# Nanobody edits against a protein tyrosine phosphatase

The target is a protein tyrosine phosphatase.

Target sequence: MNSAFRVLMVCTGNICRSPFAERLLHREFDYLAPGEFSVSSAGTHAVDGSPVQPEVLRLAAKRGIDMEGFTARSLEPSMIQEADLVLVMDRGHRRDVVMKAPKALRKTFTLREFARILPGVPPERSAAPAGRWHSLSALAPRYRNTPIGSAADDDVVDPVARSMKVYEQMDAQIISAIVSIVNWEARSG

Starting nanobody, numbered sequentially along the chain: QVQLVESGGGLVQAGGSLRLSCAASGADISDYTMTWFRQAPGKEREFVAAVNPFEGEITYLPSVKGRFTISRDNAKNTVYLQMSSLKPEDTAVYYCGGTTGLVPRIAGSYQYWGQGTQVTVSS

Co-folded model of the target and the binder:
């Protein structure tokens, strides 16, 4: 009956960053408010059906997340249109999303930018979670700002074809952002 | 099969101290964020303190910070809550919990709970 708030995660191949972010956020939202959220992912240059990278499976297992059976899918304009919030892994992905769906600009953020601005956005404590997040999505563009270092500080590193150390950097960047997002909702209830 | 068993509760005068223990079996506590919650009569469970499994980061409920200390002993597979400067407001059943969730204060994320140990602080 209640419509879930829909989050779309976007990276390039849908085999590393966005599947990891999708499954982490989905799990944390289910712990906090079952049935109120739906998290999915796609890739700007995905090969449909491609499996998640083994290094990501290792990181997910360490955090208790089962990713078996996940397969990549290409980003389509309909996916963007159906999402209430689009969280991309880097600024290039933001450009790609807006090129496919120009009306999505106001609901599209890099994951790390969104996580950085959230502490400054007052929660609407009286609303149910899905309603609160619809209000947040409408207000969030007003809180965009430049990171203290450089614009690149809002990017999640692309670990594909890189060492395990880069995968661990991706893990840390995504976890920090997900914790910020989940904390904002947890403090609102 | 994971089991958590709390002990160390009891009656104590205000200003006193108690040490709670949570003995775990069936899992290595080093794999989990280990947490103490408490529940006073007629109230919801309240987060008290957590120690995460990685760098041992510790979080406290603000009202107990400075008075309570959470710690773990991996050799004994046991988590402790050292409580000092106890107040009547600390009276509650204290529960130990274990989670792999990212945000320890979210009670819905806990896979394992103990049965609780009563702490009563008299004035």

All structures and outcomes here are computer predictions, not measurements.

## 1. G108R

Q: In the binder's CDR3 loop, G108 only grazes target Y31. What does G108R do?

A: The modelled interface improves, and the edit is kept. R108 hydrogen-bonds to the backbone of target Y31 and rests against P34, although binder R105 loses its bond to target N183. Arginine probably helps by reaching a backbone partner that glycine cannot.

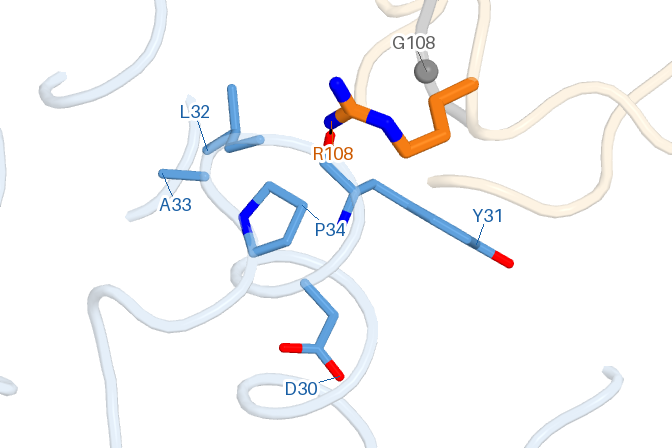
G108R beside target Y31 and P34, with the old side chain gray, the new one orange and target residues blue. In every panel, a dashed line is a polar contact in that particular model; the discussion ignores those that don't recur across predictions.

## 2. G101S

Q: Binder G101, also in CDR3, lies lightly against target R27, E28 and Y31. How does G101S fare?

A: It ranks lower than the best design so far and is dropped. S101 hydrogen-bonds to target E28 and touches Y31, but binder R108 loses its bond to the target backbone and binder I106 leaves target Y31 and L32. The new bond may cost the loop better contacts.

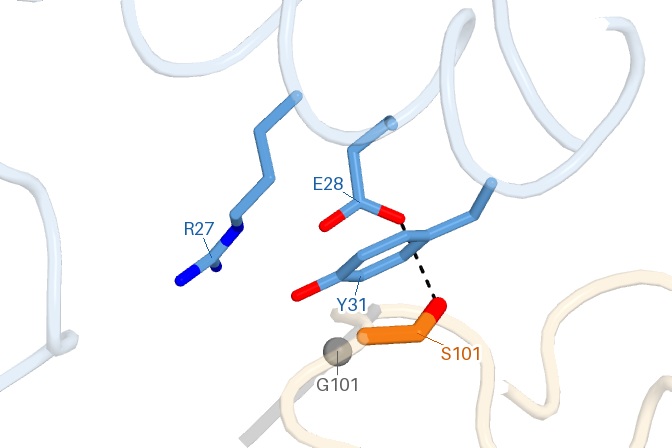
G101S near target R27, E28 and Y31.

## 3. F54T and G101P

Q: Binder F54, in CDR2, just brushes target R63, and G101 still skims target R27, E28 and Y31. What follows from F54T with G101P?

A: The mutant ranks far lower and is discarded. The model cannot place it reliably on the target. Proline may restrict a backbone that needs freedom, but the two edits cannot be separated.

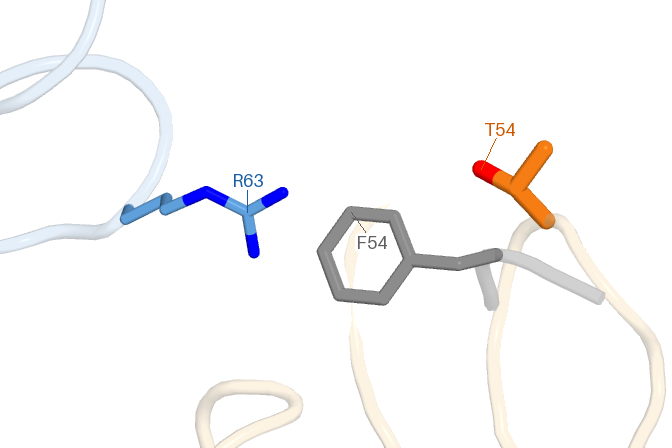
F54T near target R63, overlaid on the earlier design's pose.

## 4. F54V and G101V

Q: Suppose those same lightly engaged residues both become valine, as F54V and G101V?

A: The modelled interface improves, and both edits carry forward. The pose shifts: V54 meets target A172 and I175, and V101 sits against target R27 and Y31. In CDR1, binder D31 gains a salt bridge to target K62 and a backbone hydrogen bond to R63. Compact nonpolar side chains seem to suit this arrangement, though neither edit can take the credit alone.

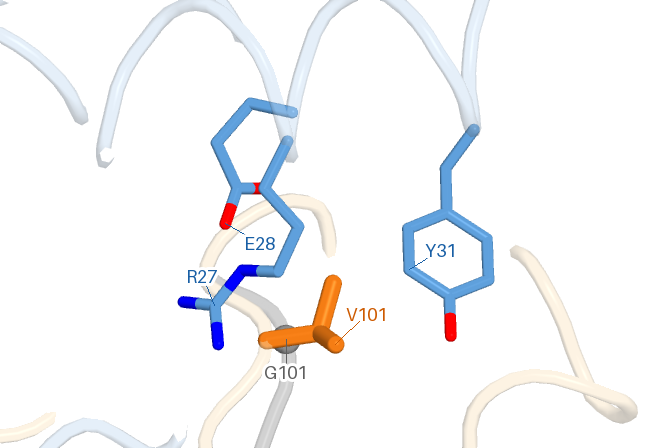
G101V beside target R27, E28 and Y31.

## 5. D31S and L102Y

Q: Binder D31 holds target K62 and R63. In CDR3, L102 nestles among target L24, E28, I175, I178 and V179, with a backbone hydrogen bond to E28. What about D31S with L102Y?

A: This pair ranks far below the best design so far and is set aside. No dependable binding pose emerges. Tyrosine may fit poorly in leucine's largely hydrophobic pocket, and serine cannot form the salt bridge.

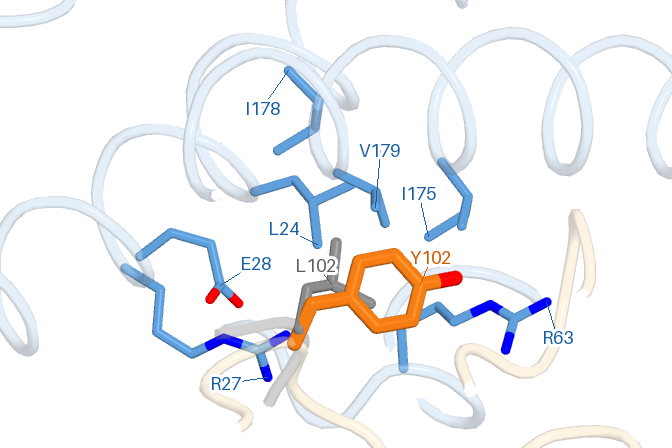
L102Y overlaid on the earlier pose, among target L24, E28, I175, I178 and V179.

## 6. D31Y and S109G

Q: Binder D31 pairs with target K62, while S109 in CDR3 leans on target Y31. Where do D31Y and S109G leave the design?

A: The modelled interface deteriorates, so neither stays. The binder's new tyrosine touches and hydrogen-bonds to target K62, but the salt bridge is gone. G109 makes no lasting contact, and binder L102 slips off target I178. Any of these losses could contribute.

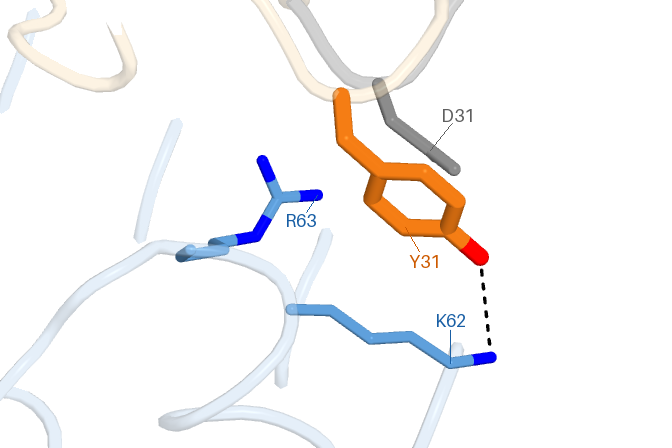
Binder D31Y beside target K62 and R63.

## 7. V54I and V101I

Q: Binder V54 touches target A172 and I175, and V101 touches target R27 and Y31. What does one more carbon apiece, V54I and V101I, do?

A: The mutant ranks far lower, and the valines remain. I101 keeps both partners, while I54 keeps only target I175. Binder N52 and E57 leave target V179, and binder D31 loses its bond to target R63. The extra bulk may nudge neighbouring contacts apart.

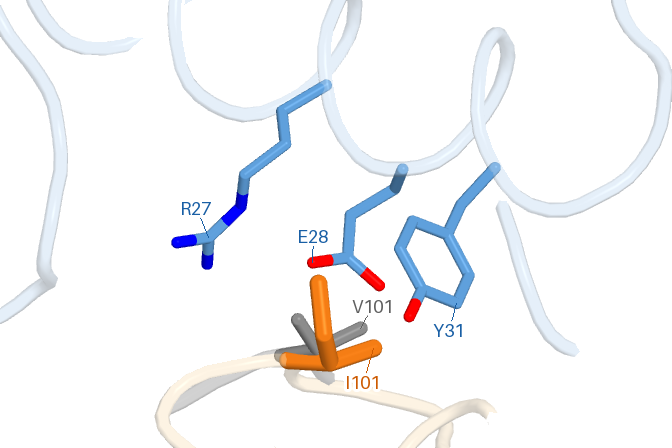
V101I against target R27, E28 and Y31.

## 8. V101H and L102P

Q: Binder V101 rests on target R27 and Y31, and L102 fills its pocket while bonding to target E28. How do V101H and L102P compare?

A: They rank much lower and are rejected. The predicted placement is too uncertain to read contacts from. Proline is shorter than leucine and has no backbone NH to donate, so it could disrupt both jobs at 102, though histidine may share the blame.

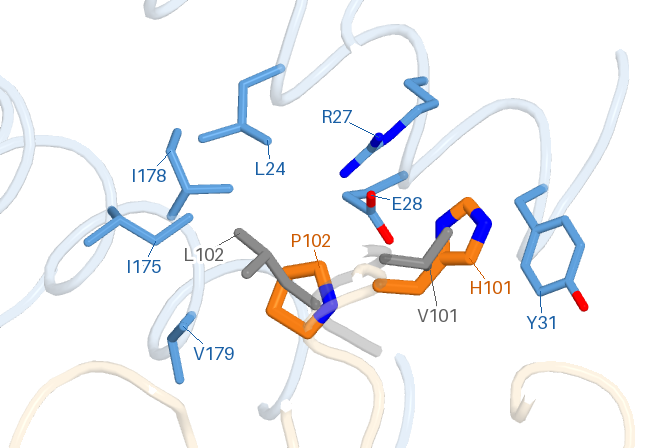
V101H and L102P near target R27, E28, Y31, I175 and V179.

## 9. E57L and V101H

Q: In CDR2, binder E57 touches target V179, while V101 contacts target R27 and Y31. What if V101H comes with E57L?

A: The result ranks lower, leaving the best design so far unchanged. L57 touches target S176 and V179, and H101 adds a hydrogen bond to target E28. Binder I106, however, loses target Y31. S101 made a similar trade, hinting that bonding to E28 from here unsettles the loop.

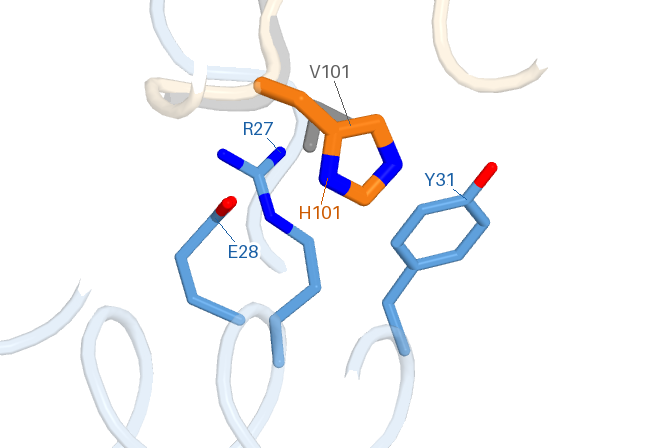
V101H beside target R27, E28 and Y31.

## 10. E57L and S109Y

Q: Binder E57 lies against target V179, and S109 against target Y31. How does E57L do alongside S109Y?

A: The modelled interface deteriorates sharply, and both edits are dropped. No trustworthy pose is found. E57L still allowed one in the previous mutant, so suspicion leans toward the bulky tyrosine or the combination.

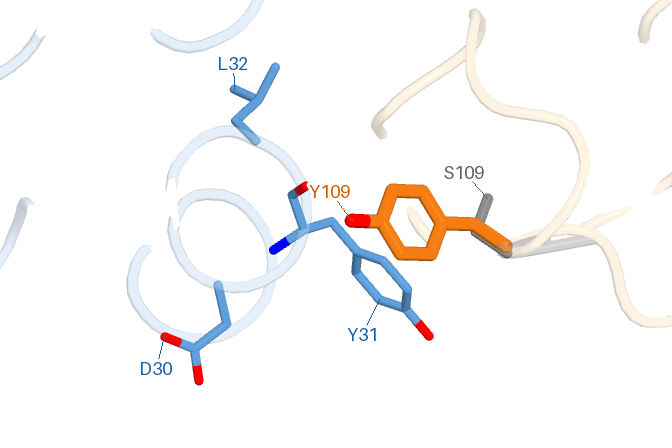
S109Y overlaid on the earlier pose, near target D30, Y31 and L32.

## 11. L102K and I106V

Q: Binder L102 sits among target L24, I175, I178 and V179, and I106 in CDR3 touches target Y31. What happens with L102K and I106V?

A: This mutant falls far lower in rank and is not kept. The model settles on no clear arrangement. Burying lysine's charge among nonpolar residues would be costly, although the shorter valine could also matter.

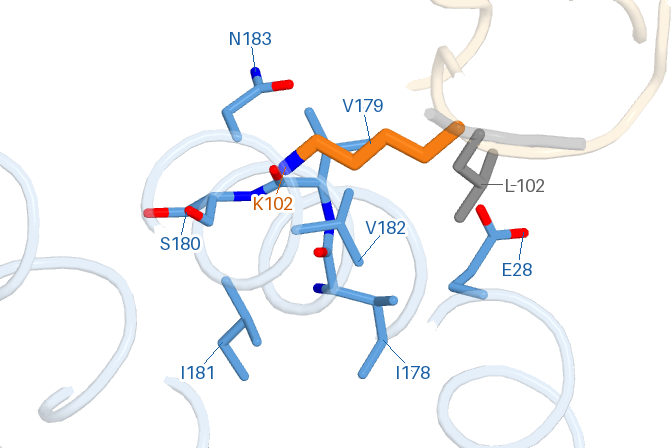
L102K overlaid on the earlier pose, near target E28, I178, V179 and V182.

## 12. I106V

Q: What does I106V do alone, trimming one carbon from a binder side chain that touches target Y31?

A: It ranks lower, so isoleucine stays. V106 has no persistent target contact, probably because it is too short, and binder D31 loses its bond to target R63. The milder decline suggests that L102K added much of the damage in the previous mutant.

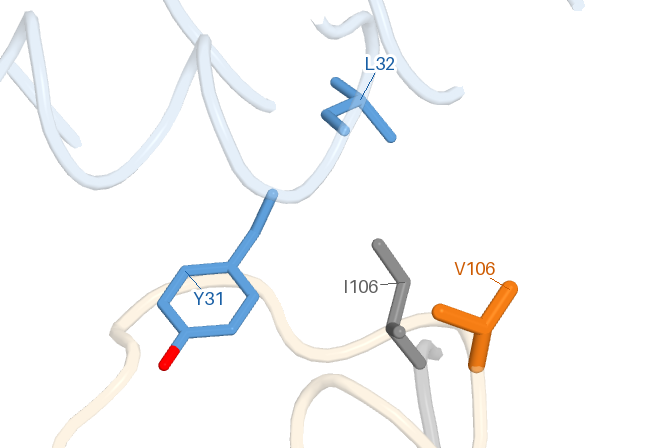
I106V near target Y31 and L32.

## 13. S109Y

Q: Binder S109 sets a small side chain against target Y31. What is the effect of S109Y by itself?

A: The modelled interface deteriorates greatly, and serine is retained. Y109 touches target Y31 and hydrogen-bonds to its backbone, but binder I106 loses that residue. Binder D31 and T100 also lose their bonds to target R63. The large ring seems to win its contacts at the expense of established ones.

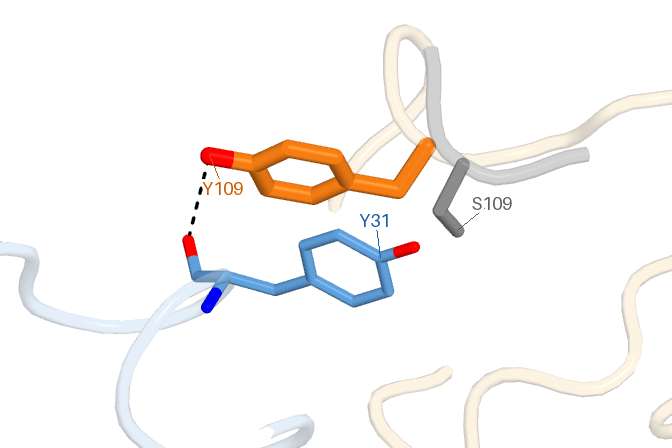
S109Y against target Y31.

## 14. V103I and A107M

Q: In CDR3, binder V103 touches target L32 and makes a backbone hydrogen bond to E28, while A107 has no regular target partner. What do V103I and A107M bring?

A: The mutant ranks higher and becomes the best design so far. I103 keeps both contacts and also reaches target V182. Binder R108 now lies against target Y31, although binder D31 loses its salt bridge to target K62. M107 stays clear of the target, so fuller hydrophobic packing at 103 is the likelier explanation, but the edits are not tested apart.

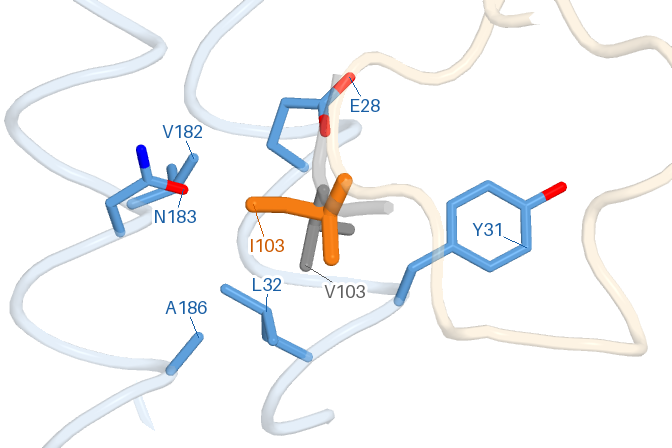
V103I among target E28, L32 and V182.

## 15. V101E and I103N

Q: Binder V101 contacts target R27 and Y31, and I103 spans target L32 and V182 while bonding to E28. How do the polar replacements V101E and I103N fare?

A: They rank far lower and go no further. E101 forms a salt bridge with target R27 but also sits near the negative E28. N103 keeps target V182 while losing L32 and the bond to E28. Charge repulsion and lost packing plausibly outweigh the new bridge.

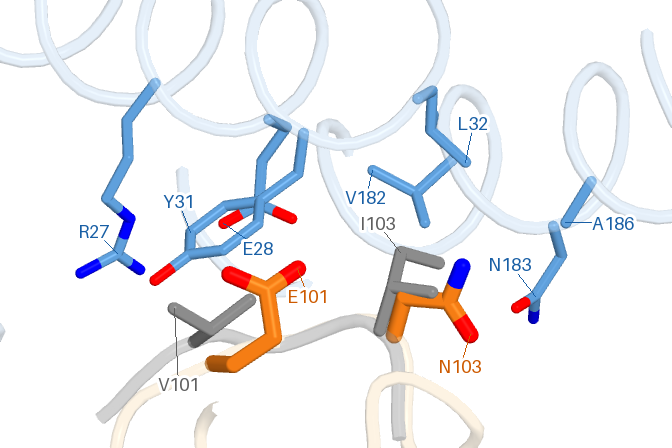
V101E and I103N near target R27, E28, L32 and V182.

## 16. L102D and R108P

Q: Binder L102 occupies the pocket beside target E28, and R108 grips target Y31 and its backbone. What comes of L102D with R108P?

A: The modelled interface deteriorates severely, and neither edit survives. The binder gets no convincing placement. Aspartate would put a negative charge in a nonpolar pocket next to target E28, and proline cannot supply arginine's hydrogen bond. Either could be responsible.

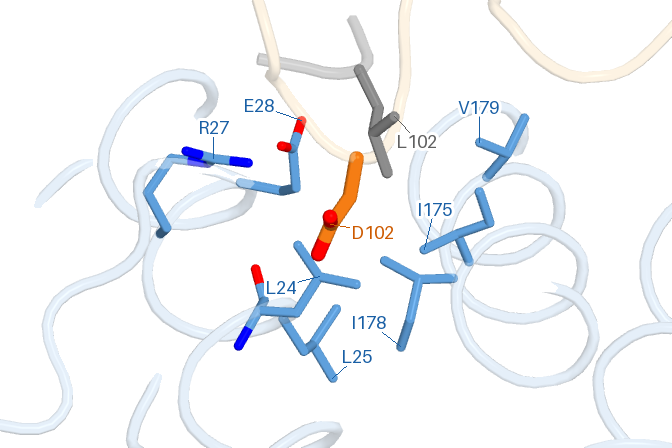
L102D overlaid on the earlier pose, among target L24, E28, I175, I178 and V179.

## 17. P53E and V101F

Q: Binder P53, in CDR2, makes only glancing contact with target R63 and I175, while V101 rests on target R27 and Y31. What about P53E with V101F?

A: The pair ranks far lower and is not adopted. E53 finds no stable partner. F101 touches target R27, E28 and Y31, but binder I103 loses its bond to target E28, and binder D31 its bond to target R63. The ring may crowd CDR3, or losing proline may loosen CDR2.

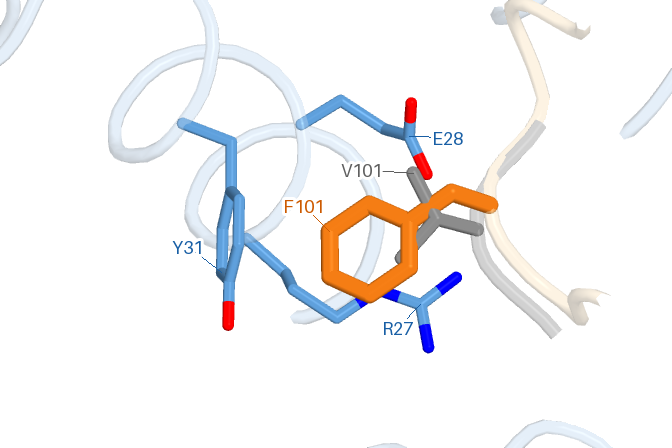
V101F against target R27, E28 and Y31.

## What the predictions favor

The best design overall is mutant 14, carrying F54V, G101V, V103I, A107M and G108R. It ranks far higher than the start, and its interface is predicted with confidence.

Its sequence: QVQLVESGGGLVQAGGSLRLSCAASGADISDYTMTWFRQAPGKEREFVAAVNPVEGEITYLPSVKGRFTISRDNAKNTVYLQMSSLKPEDTAVYYCGGTTVLIPRIMRSYQYWGQGTQVTVSS

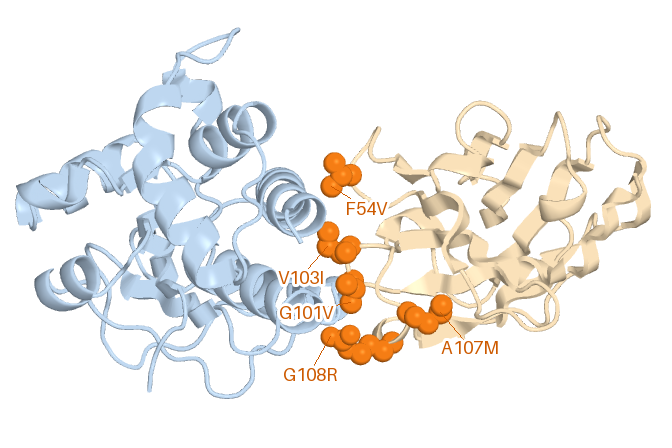
The whole final complex, with the target pale blue, the binder pale orange and the changed side chains as orange spheres.

The predictions favor a CDR3 that lays closely fitted nonpolar side chains on the target's helices. Binder L102 fills the pocket formed by target L24, I175, I178 and V179, and every mutant replacing it, always alongside another edit, lacks a reliable pose. Isoleucine at binder 103 links target L32 and V182. Backbone hydrogen bonds from binder 100, 102 and 103 tie the loop to target R27 and E28.

Around target Y31, the favored binder residues are a compact valine at 101, isoleucine at 106, arginine at 108 to reach the backbone, and serine at 109. Outside CDR3, binder D31 meets target K62 and R63, and binder E57 meets target V179. Valine at 54 belongs to a higher-ranked pair, but its contacts do not persist in the final model.

The predictions argue against charge, proline or tyrosine at 102, polar or larger replacements for V101, asparagine at 103, a shorter side chain at 106 and tyrosine at 109. Much of this rests on paired edits. Across these mutants, a new hydrogen bond or salt bridge seldom pays when existing contacts are lost to make it.